Mutating a nanobody against a DnaA N-terminal domain-containing protein

Target, a DnaA N-terminal domain-containing protein: MPLDLPTLRSQWNQVLDHLERTDRVTWIAFFDARLAALDGTTLTLDFSDSRKFGAPHEYSAVRDRQIQSLVAAIFSITGEMLEVVEK

Starting nanobody, numbered sequentially rather than by an antibody scheme: DVQLQASGGGSVQAGGSLRLSCVASQNNKIFFMAGWYRQVPGSQRERVALIHDDKTRYAGSVEGRFTISRDNAKNSIYLQMNNLKPEDSAVYYCRALSKRAYWGQGTQVTVSS

Predicted complex (target, then binder):
């Protein structure tokens, strides 16, 4: 049975714990995201309720690497390869 | 733009073997995480096998019969399928994830009893 959003939500704290252990900087970037949708194998994250600090702007490569760390954490916990996009 | 080309499908009798290949058009390490999915008409694509670094995950229905591997020098991933069963008949798609996800066009596998 394919992964659905309720199941991913039930595992999300484990994903965040794994990320905190393996890449704390990335965990800081994503710990307050909301899971907005899971459509097939695409997970949409929502940051509209979060408060982001004004960080120095990095080129998009930094964010791409952080997303890869998150994707690896999701794979480690759920066994699924999810593309992550941000709302 | 990155393209994935899947090949190696065909028709075999139950108990047979096939090896699928998926090659990327650019050598830009697009196989950070990669895998194979399959789809029969009217159903969603289902995960078959995934690989990230040394770690692999398999669908329960294929574990022990299928093996995913990666060859970075050839910009390719493979799926060795042994002891094929009629229920393995499907279009097989490779998928790669680097910055974004990419899908191959698919290759048909047909297993007759």
């Amino acid at each position: 049975m394919p992964l659905d959003l309720p199941t991913l939500r039930s595992q999300w704290n484990q994903v965040l714990d794994h990320l905190e252990r393996t890449d704390r900087v990335t965990w800081i970037a994503f710990f307050d995201a909301r899971l907005a949708a899971l459509d097939g194998t695409t997970l949409t994250l929502d940051f509209s309720d979060s408060r982001k600090f004004g960080a120095p702007h990095e080129y998009s490569a930094v964010r791409d690497r952080q997303i890869q760390s998150l994707v690896a954490a999701i794979f480690s916990i759920t066994g699924e390869m999810l593309e992550v996009v941000e709302k | 733009d990155v393209q994935l080309q899947a090949s190696g499908g065909g028709s075999v009798q139950a108990g047979g073997s096939l090896r699928l290949s998926c090659v990327a058009s650019q050598n830009n390490k697009i196989f950070f995480m990669a895998g194979w999915y399959r789809q029969v008409p009217g159903s969603q694509r289902e995960r078959v096998a995934l690989i990230h670094d040394d770690k692999t995950r398999y669908a329960g229905s294929v574990e022990g019969r299928f093996t995913i591997s990666r060859d970075n020098a050839k910009n390719s991933i493979y799926l060795q399928m042994n002891n094929l069963k009629p229920e393995d008949s499907a279009v097989y798609y490779c998928r790669a994830l680097s910055k974004r996800a990419y899908w191959g066009q698919g290759t048909q596998v047909t297993v007759s009893s």

All structures and binding changes here are computed predictions, not measurements.

1. Q: True or false: mutating the starting nanobody's Gly35 to Asp, Leu50 to Ala and Arg95 to Lys weakens predicted binding. A: True, drastically, and no reliable pose emerges. Originally, Leu50 rests against the target's Phe75, Glu80 and Met81, while Arg95 hydrogen-bonds to its Thr41 and Met81 backbone. Shortening both and adding charge near the greasy Met81 could each hurt. The start remains the reference.

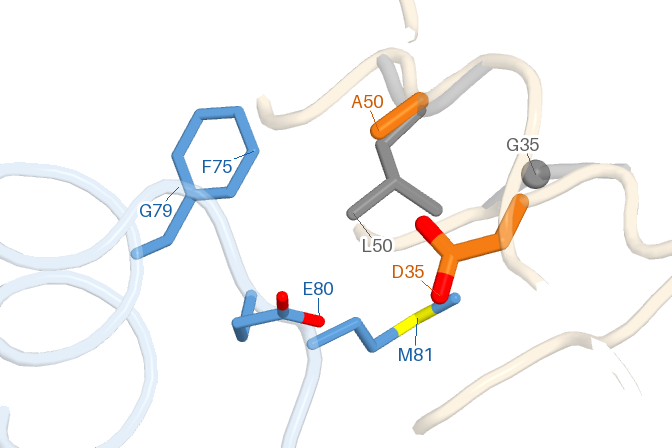
Leu50 to Ala and Gly35 to Asp, overlaid on the reference pose near target Phe75, Glu80 and Met81, with old side chains gray, new ones orange and target residues blue. The close-ups each come from a single predicted structure, whose polar contacts are dashed; a bond that most other predictions lack is treated as absent in the text.

2. Q: How does Arg57 to Asn, in CDR2, compare with the reference? A: It is predicted to bind better, and becomes the new reference. Both side chains touch the target's Phe75 and Gly79, and the binder's Arg47 actually loses a hydrogen bond to the Gly79 backbone. The contacts don't explain the gain, though a compact, neutral residue may suit this spot.

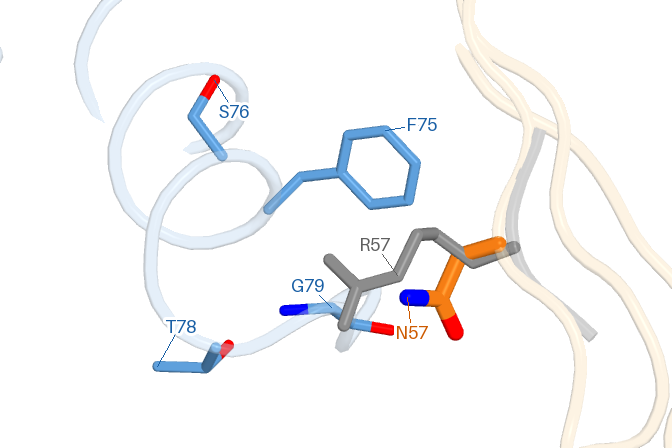
Arg57 to Asn beside target Phe75 and Gly79.

3. Q: If we swap Ile30 to Thr, Met33 to Ile and Leu97 to Ile, does the binder hold on any differently? A: Yes, its predicted hold is far weaker, with no dependable pose. Residue 30 has no steady contact, but Met33 and Leu97 both cover the target's Val71 and Met81. Branching near the backbone may disturb that fit, though no single mutation can be blamed.

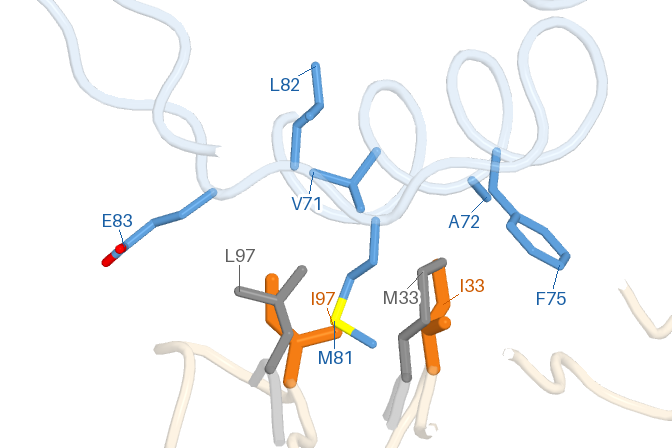
Met33 to Ile and Leu97 to Ile near target Val71, Phe75 and Met81.

4. Q: Assuming a candidate with Leu50 to Met, His52 to Phe and Arg100 to Lys were built, would it beat the reference? A: Probably not; it is predicted to fall far short and cannot be placed confidently. The binder's Leu50 and His52 share the target's Phe75, while Arg100 only grazes its Glu83. Reshaping both CDR2 residues may spoil their fit around the ring.

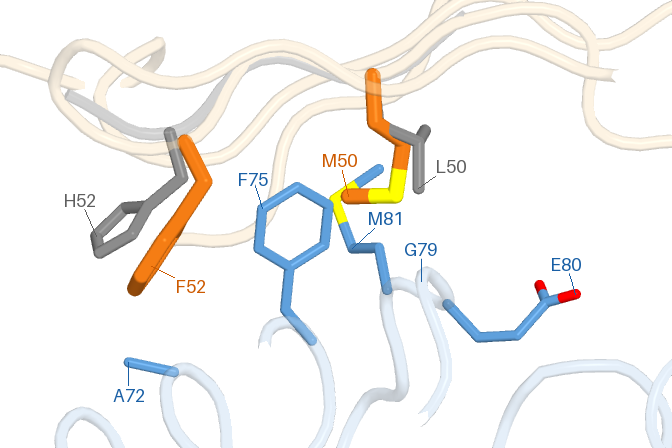
Leu50 to Met and His52 to Phe, overlaid on the reference pose near target Ala72, Phe75 and Met81.

5. Q: Would one anticipate weaker binding from Phe32 to Met, Leu50 to Tyr, Arg100 to Leu and Ala101 to His? A: Yes, much weaker binding is predicted, with no settled pose. In the reference, Phe32 meets the target's Gln68, and Ala101 sits against its Glu83, forming a backbone hydrogen bond. Bulky rings at 50 and 101 might crowd the interface.

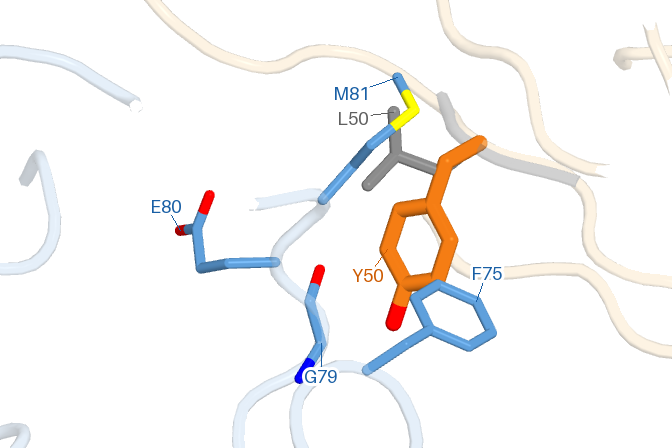
Leu50 to Tyr, overlaid on the reference pose near target Phe75, Glu80 and Met81.

6. Q: True or false: Met33 to Ile, Lys55 to Thr and Lys99 to Ser weaken predicted binding. A: False; predicted binding strengthens, and this becomes the reference. Ile33 keeps the target's Val71, Phe75 and Met81, and Thr55 settles against Phe75, which lysine only brushed. Ser99 trades a salt bridge with target Asp64 for a hydrogen bond and also touches Ile67. The binder's Phe32 gains target Val71 and Ala72. Shorter side chains may allow a closer fit, but the credit is shared.

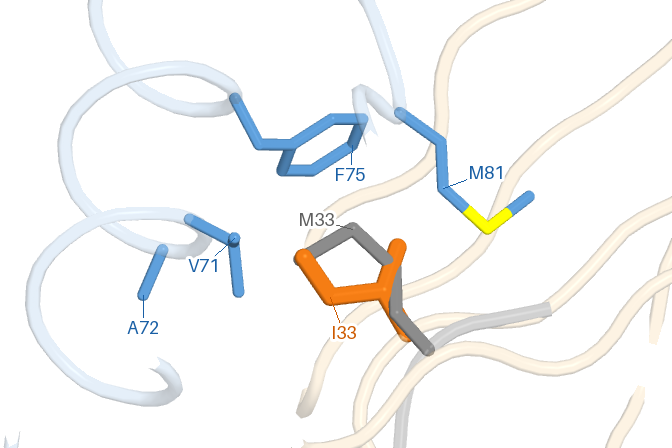
Met33 to Ile among target Val71, Phe75 and Met81.

7. Q: How does Leu97 to Ile alone, in CDR3, measure up to the reference? A: It is predicted to underperform, and by a wide margin. Residue 97 still touches the target's Val71, Met81 and Glu83. However, the binder's Phe32 loses Val71, and its framework Tyr37 loses Thr41 and Met81. The new shape may unsettle its neighbours in this particular sequence.

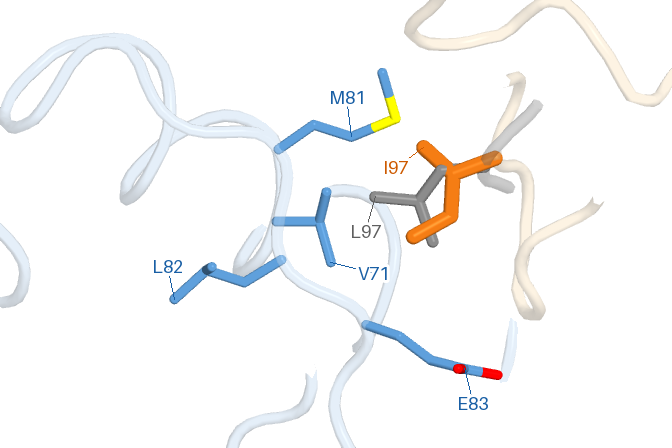
Leu97 to Ile beside target Val71, Met81 and Glu83.

8. Q: If we swap Asp54 to Glu, does the binder's grip change? A: Not really; the prediction is about the same, so the reference stays. Neither version of this CDR2 residue touches the target consistently, and the charge is preserved.

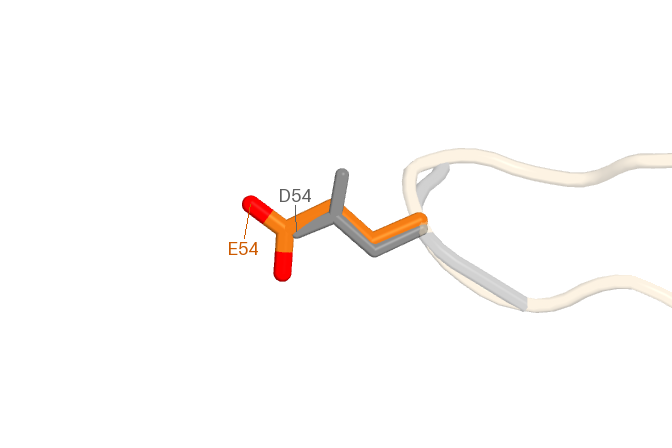
Asp54 to Glu, with no target residue close enough to draw.

9. Q: Assuming the Ile33 to Val candidate were built, would it beat the reference? A: Probably not; predicted binding is weaker. This CDR1 residue still reaches the target's Val71, Phe75 and Met81, and the binder's Leu97 gains target Leu82. But binder Phe32 loses Val71, Tyr37 loses Met81, and Arg95 loses a hydrogen bond to the target's Thr41 backbone. One carbon shorter, valine may underfill this hydrophobic patch.

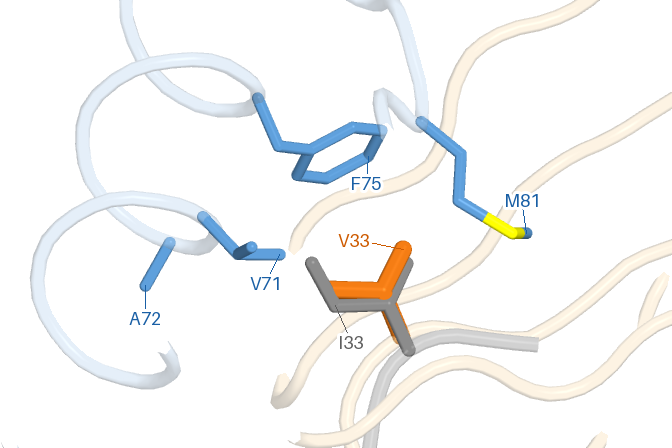
Ile33 to Val among target Val71, Phe75 and Met81.

10. Q: Would one anticipate weaker binding from Ser98 to Tyr, Ser99 to Lys and Arg100 to Pro? A: Yes, the predicted drop is large, and the pose is uncertain. Ser98 skims the target helix at Ile67, Gln68 and Val71, while Ser99 hydrogen-bonds to target Asp64. Lys99 was accommodated earlier, so suspicion leans toward the bulky tyrosine or a proline stiffening CDR3.

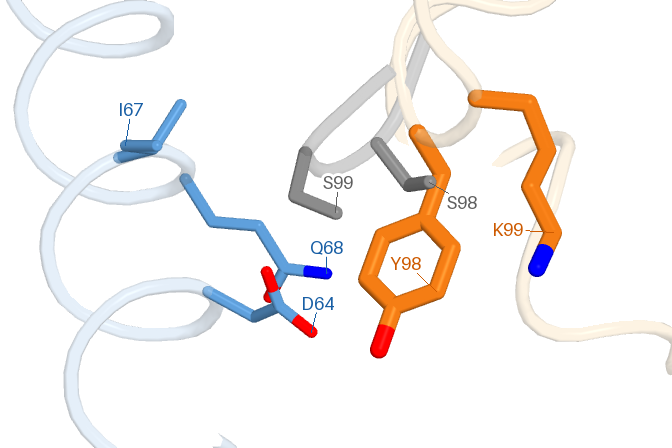
Ser99 to Lys and Ser98 to Tyr, overlaid on the reference pose near target Asp64, Ile67 and Gln68.

11. Q: True or false: Phe32 to Asn, Ser98 to Tyr and Arg100 to His weaken predicted binding. A: True, and sharply, the model predicts. Asn32 hydrogen-bonds to the target's Gln68 backbone but gives up Val71 and Ala72, while Tyr98 and His100 make only glancing contact. The binder's Tyr37 and Arg95 also lose contacts. A new polar bond may not repay the lost hydrophobic cover.

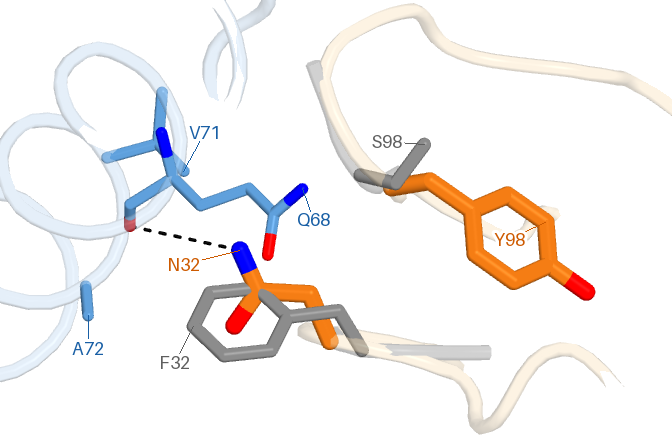
Phe32 to Asn and Ser98 to Tyr near target Gln68, Val71 and Ala72.

12. Q: How do Ile33 to Leu, Leu50 to Phe, His52 to Leu and Arg100 to Asn compare with the reference? A: The candidate is predicted to bind far worse, and yields no trustworthy pose. The binder's residues 33, 50 and 52 all contact the target's Phe75 in the reference. Their replacements are hydrophobic, which suggests greasiness alone is not enough here.

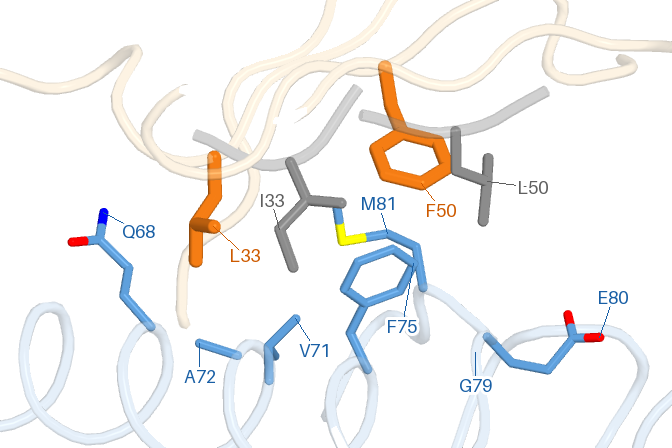
Ile33 to Leu and Leu50 to Phe near target Val71, Phe75 and Met81.

13. Q: If we swap Phe32 to Val, Ala34 to Met, Asp53 to Glu and Leu97 to Ile, does the hold change? A: Yes, it is predicted to improve, giving a new reference. Val32 keeps the target's Gln68 and Ala72 but not Val71, and Ile97 keeps leucine's partners. Met34 only grazes target Met81, and Glu53 has no steady contact. The binder's Tyr37 loses target Thr41 and Met81, and Arg95 its bond to the Thr41 backbone, so contacts don't explain the gain. Since Ile97 hurt on its own, its effect seems to depend on the accompanying mutations.

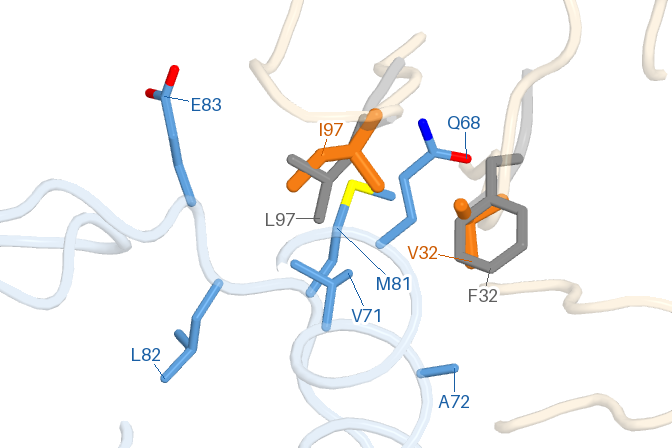
Leu97 to Ile and Phe32 to Val near target Gln68, Val71, Ala72 and Met81.

14. Q: Assuming the Leu50 to Pro candidate were built, would it beat the reference? A: Probably not; they are predicted to be about even, so leucine stays. Proline keeps the target's Phe75 and Met81 but drops Glu80. The binder's Tyr37 regains Met81, Asn57 hydrogen-bonds to the target's Gly79 backbone, and Ile97 trades target Glu83 for Leu82. These shifts may cancel out.

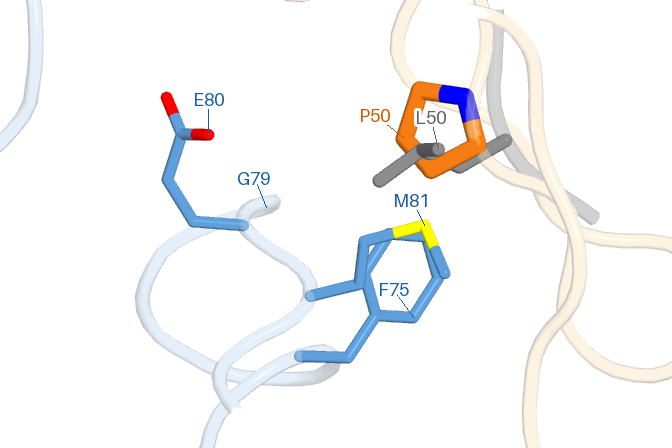
Leu50 to Pro beside target Phe75, Glu80 and Met81.

15. Q: Would one anticipate weaker binding from Ile33 to Met, Thr55 to Asn, Ser99 to Thr and Ala101 to Gly? A: Yes, far weaker binding is expected. Met33 misses the target's Val71, Asn55 only brushes Phe75, and Thr99 exchanges Ile67 for Gln68. Gly101 keeps the backbone hydrogen bond to target Glu83 but no longer nestles against it, and the binder's Val32 loses target Ala72. Small packing losses plausibly add up.

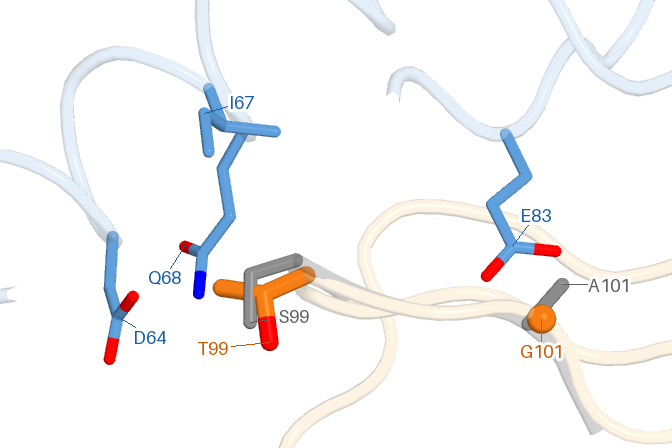
Ser99 to Thr and Ala101 to Gly near target Asp64, Ile67, Gln68 and Glu83.

16. Q: True or false: Val32 to Ser, Ile33 to Val, Arg95 to Ile and Ile97 to Val weaken predicted binding. A: True; predicted binding falls steeply, leaving no credible pose. Isoleucine's side chain cannot reproduce Arg95's hydrogen bonds to the target's Thr41 and Met81. The other mutations shrink side chains around its Val71 and Ala72, perhaps compounding the loss.

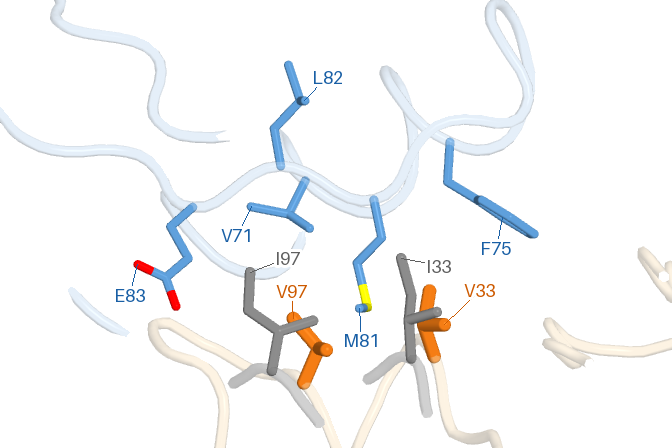
Ile97 to Val and Ile33 to Val near target Val71, Phe75 and Met81.

17. Q: How do Ile33 to Val, Asn57 to Gly, Arg95 to Leu and Ile97 to Pro compare with the reference? A: The candidate is expected to underperform badly, and the pose is unresolved. Arg95's hydrogen-bonding group goes, as does the Asn57 side chain beside the target's Phe75. Proline may also distort CDR3 over the target's Val71 and Met81, but these effects cannot be separated.

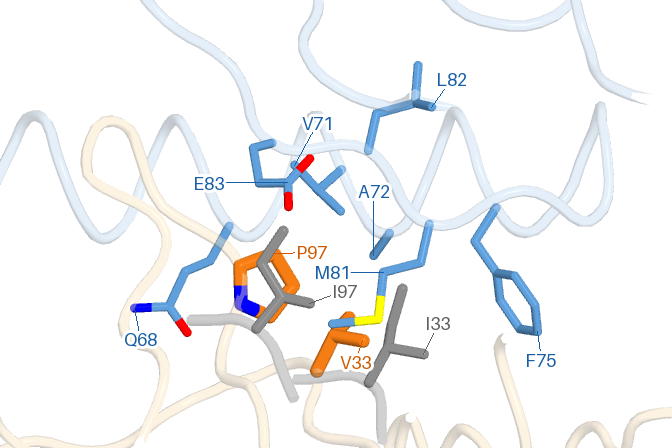
Ile97 to Pro and Ile33 to Val near target Val71, Phe75, Met81 and Glu83.

The best design is candidate 13, which also carries the mutations of candidates 2 and 6. It has a confidently modelled interface and is predicted to bind far better than the start.

Final nanobody: DVQLQASGGGSVQAGGSLRLSCVASQNNKIFVIMGWYRQVPGSQRERVALIHEDTTNYAGSVEGRFTISRDNAKNSIYLQMNNLKPEDSAVYYCRAISSRAYWGQGTQVTVSS

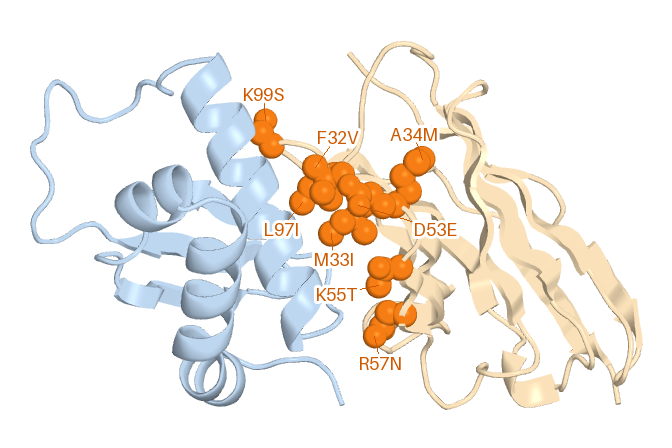
The final complex, with the target pale blue, the binder pale orange and side chains that differ from the start as orange spheres.

So what does this target want? The predictions favor well-fitted nonpolar side chains over its Val71, Phe75 and Met81. On the binder, that means Ile rather than Val at 33, Leu or Pro at 50, and Leu or Ile at 97, depending on the surrounding sequence. His52, Thr55 and Asn57 complete the cover of target Phe75, while Val32 and Ser99 lie along the target helix. Of these residues, only Asn57 improves predicted binding in a test of its own.

The predictions also favor keeping the polar anchors: binder Arg95 bonding to target Thr41 and the Met81 backbone, binder Arg47 pairing with target Glu80, and the backbone of binder Ala101 bonding to target Glu83. They caution against replacing Arg95, putting aromatic rings at 50 or 98, or shrinking several core side chains at once, though those warnings all come from combined mutations.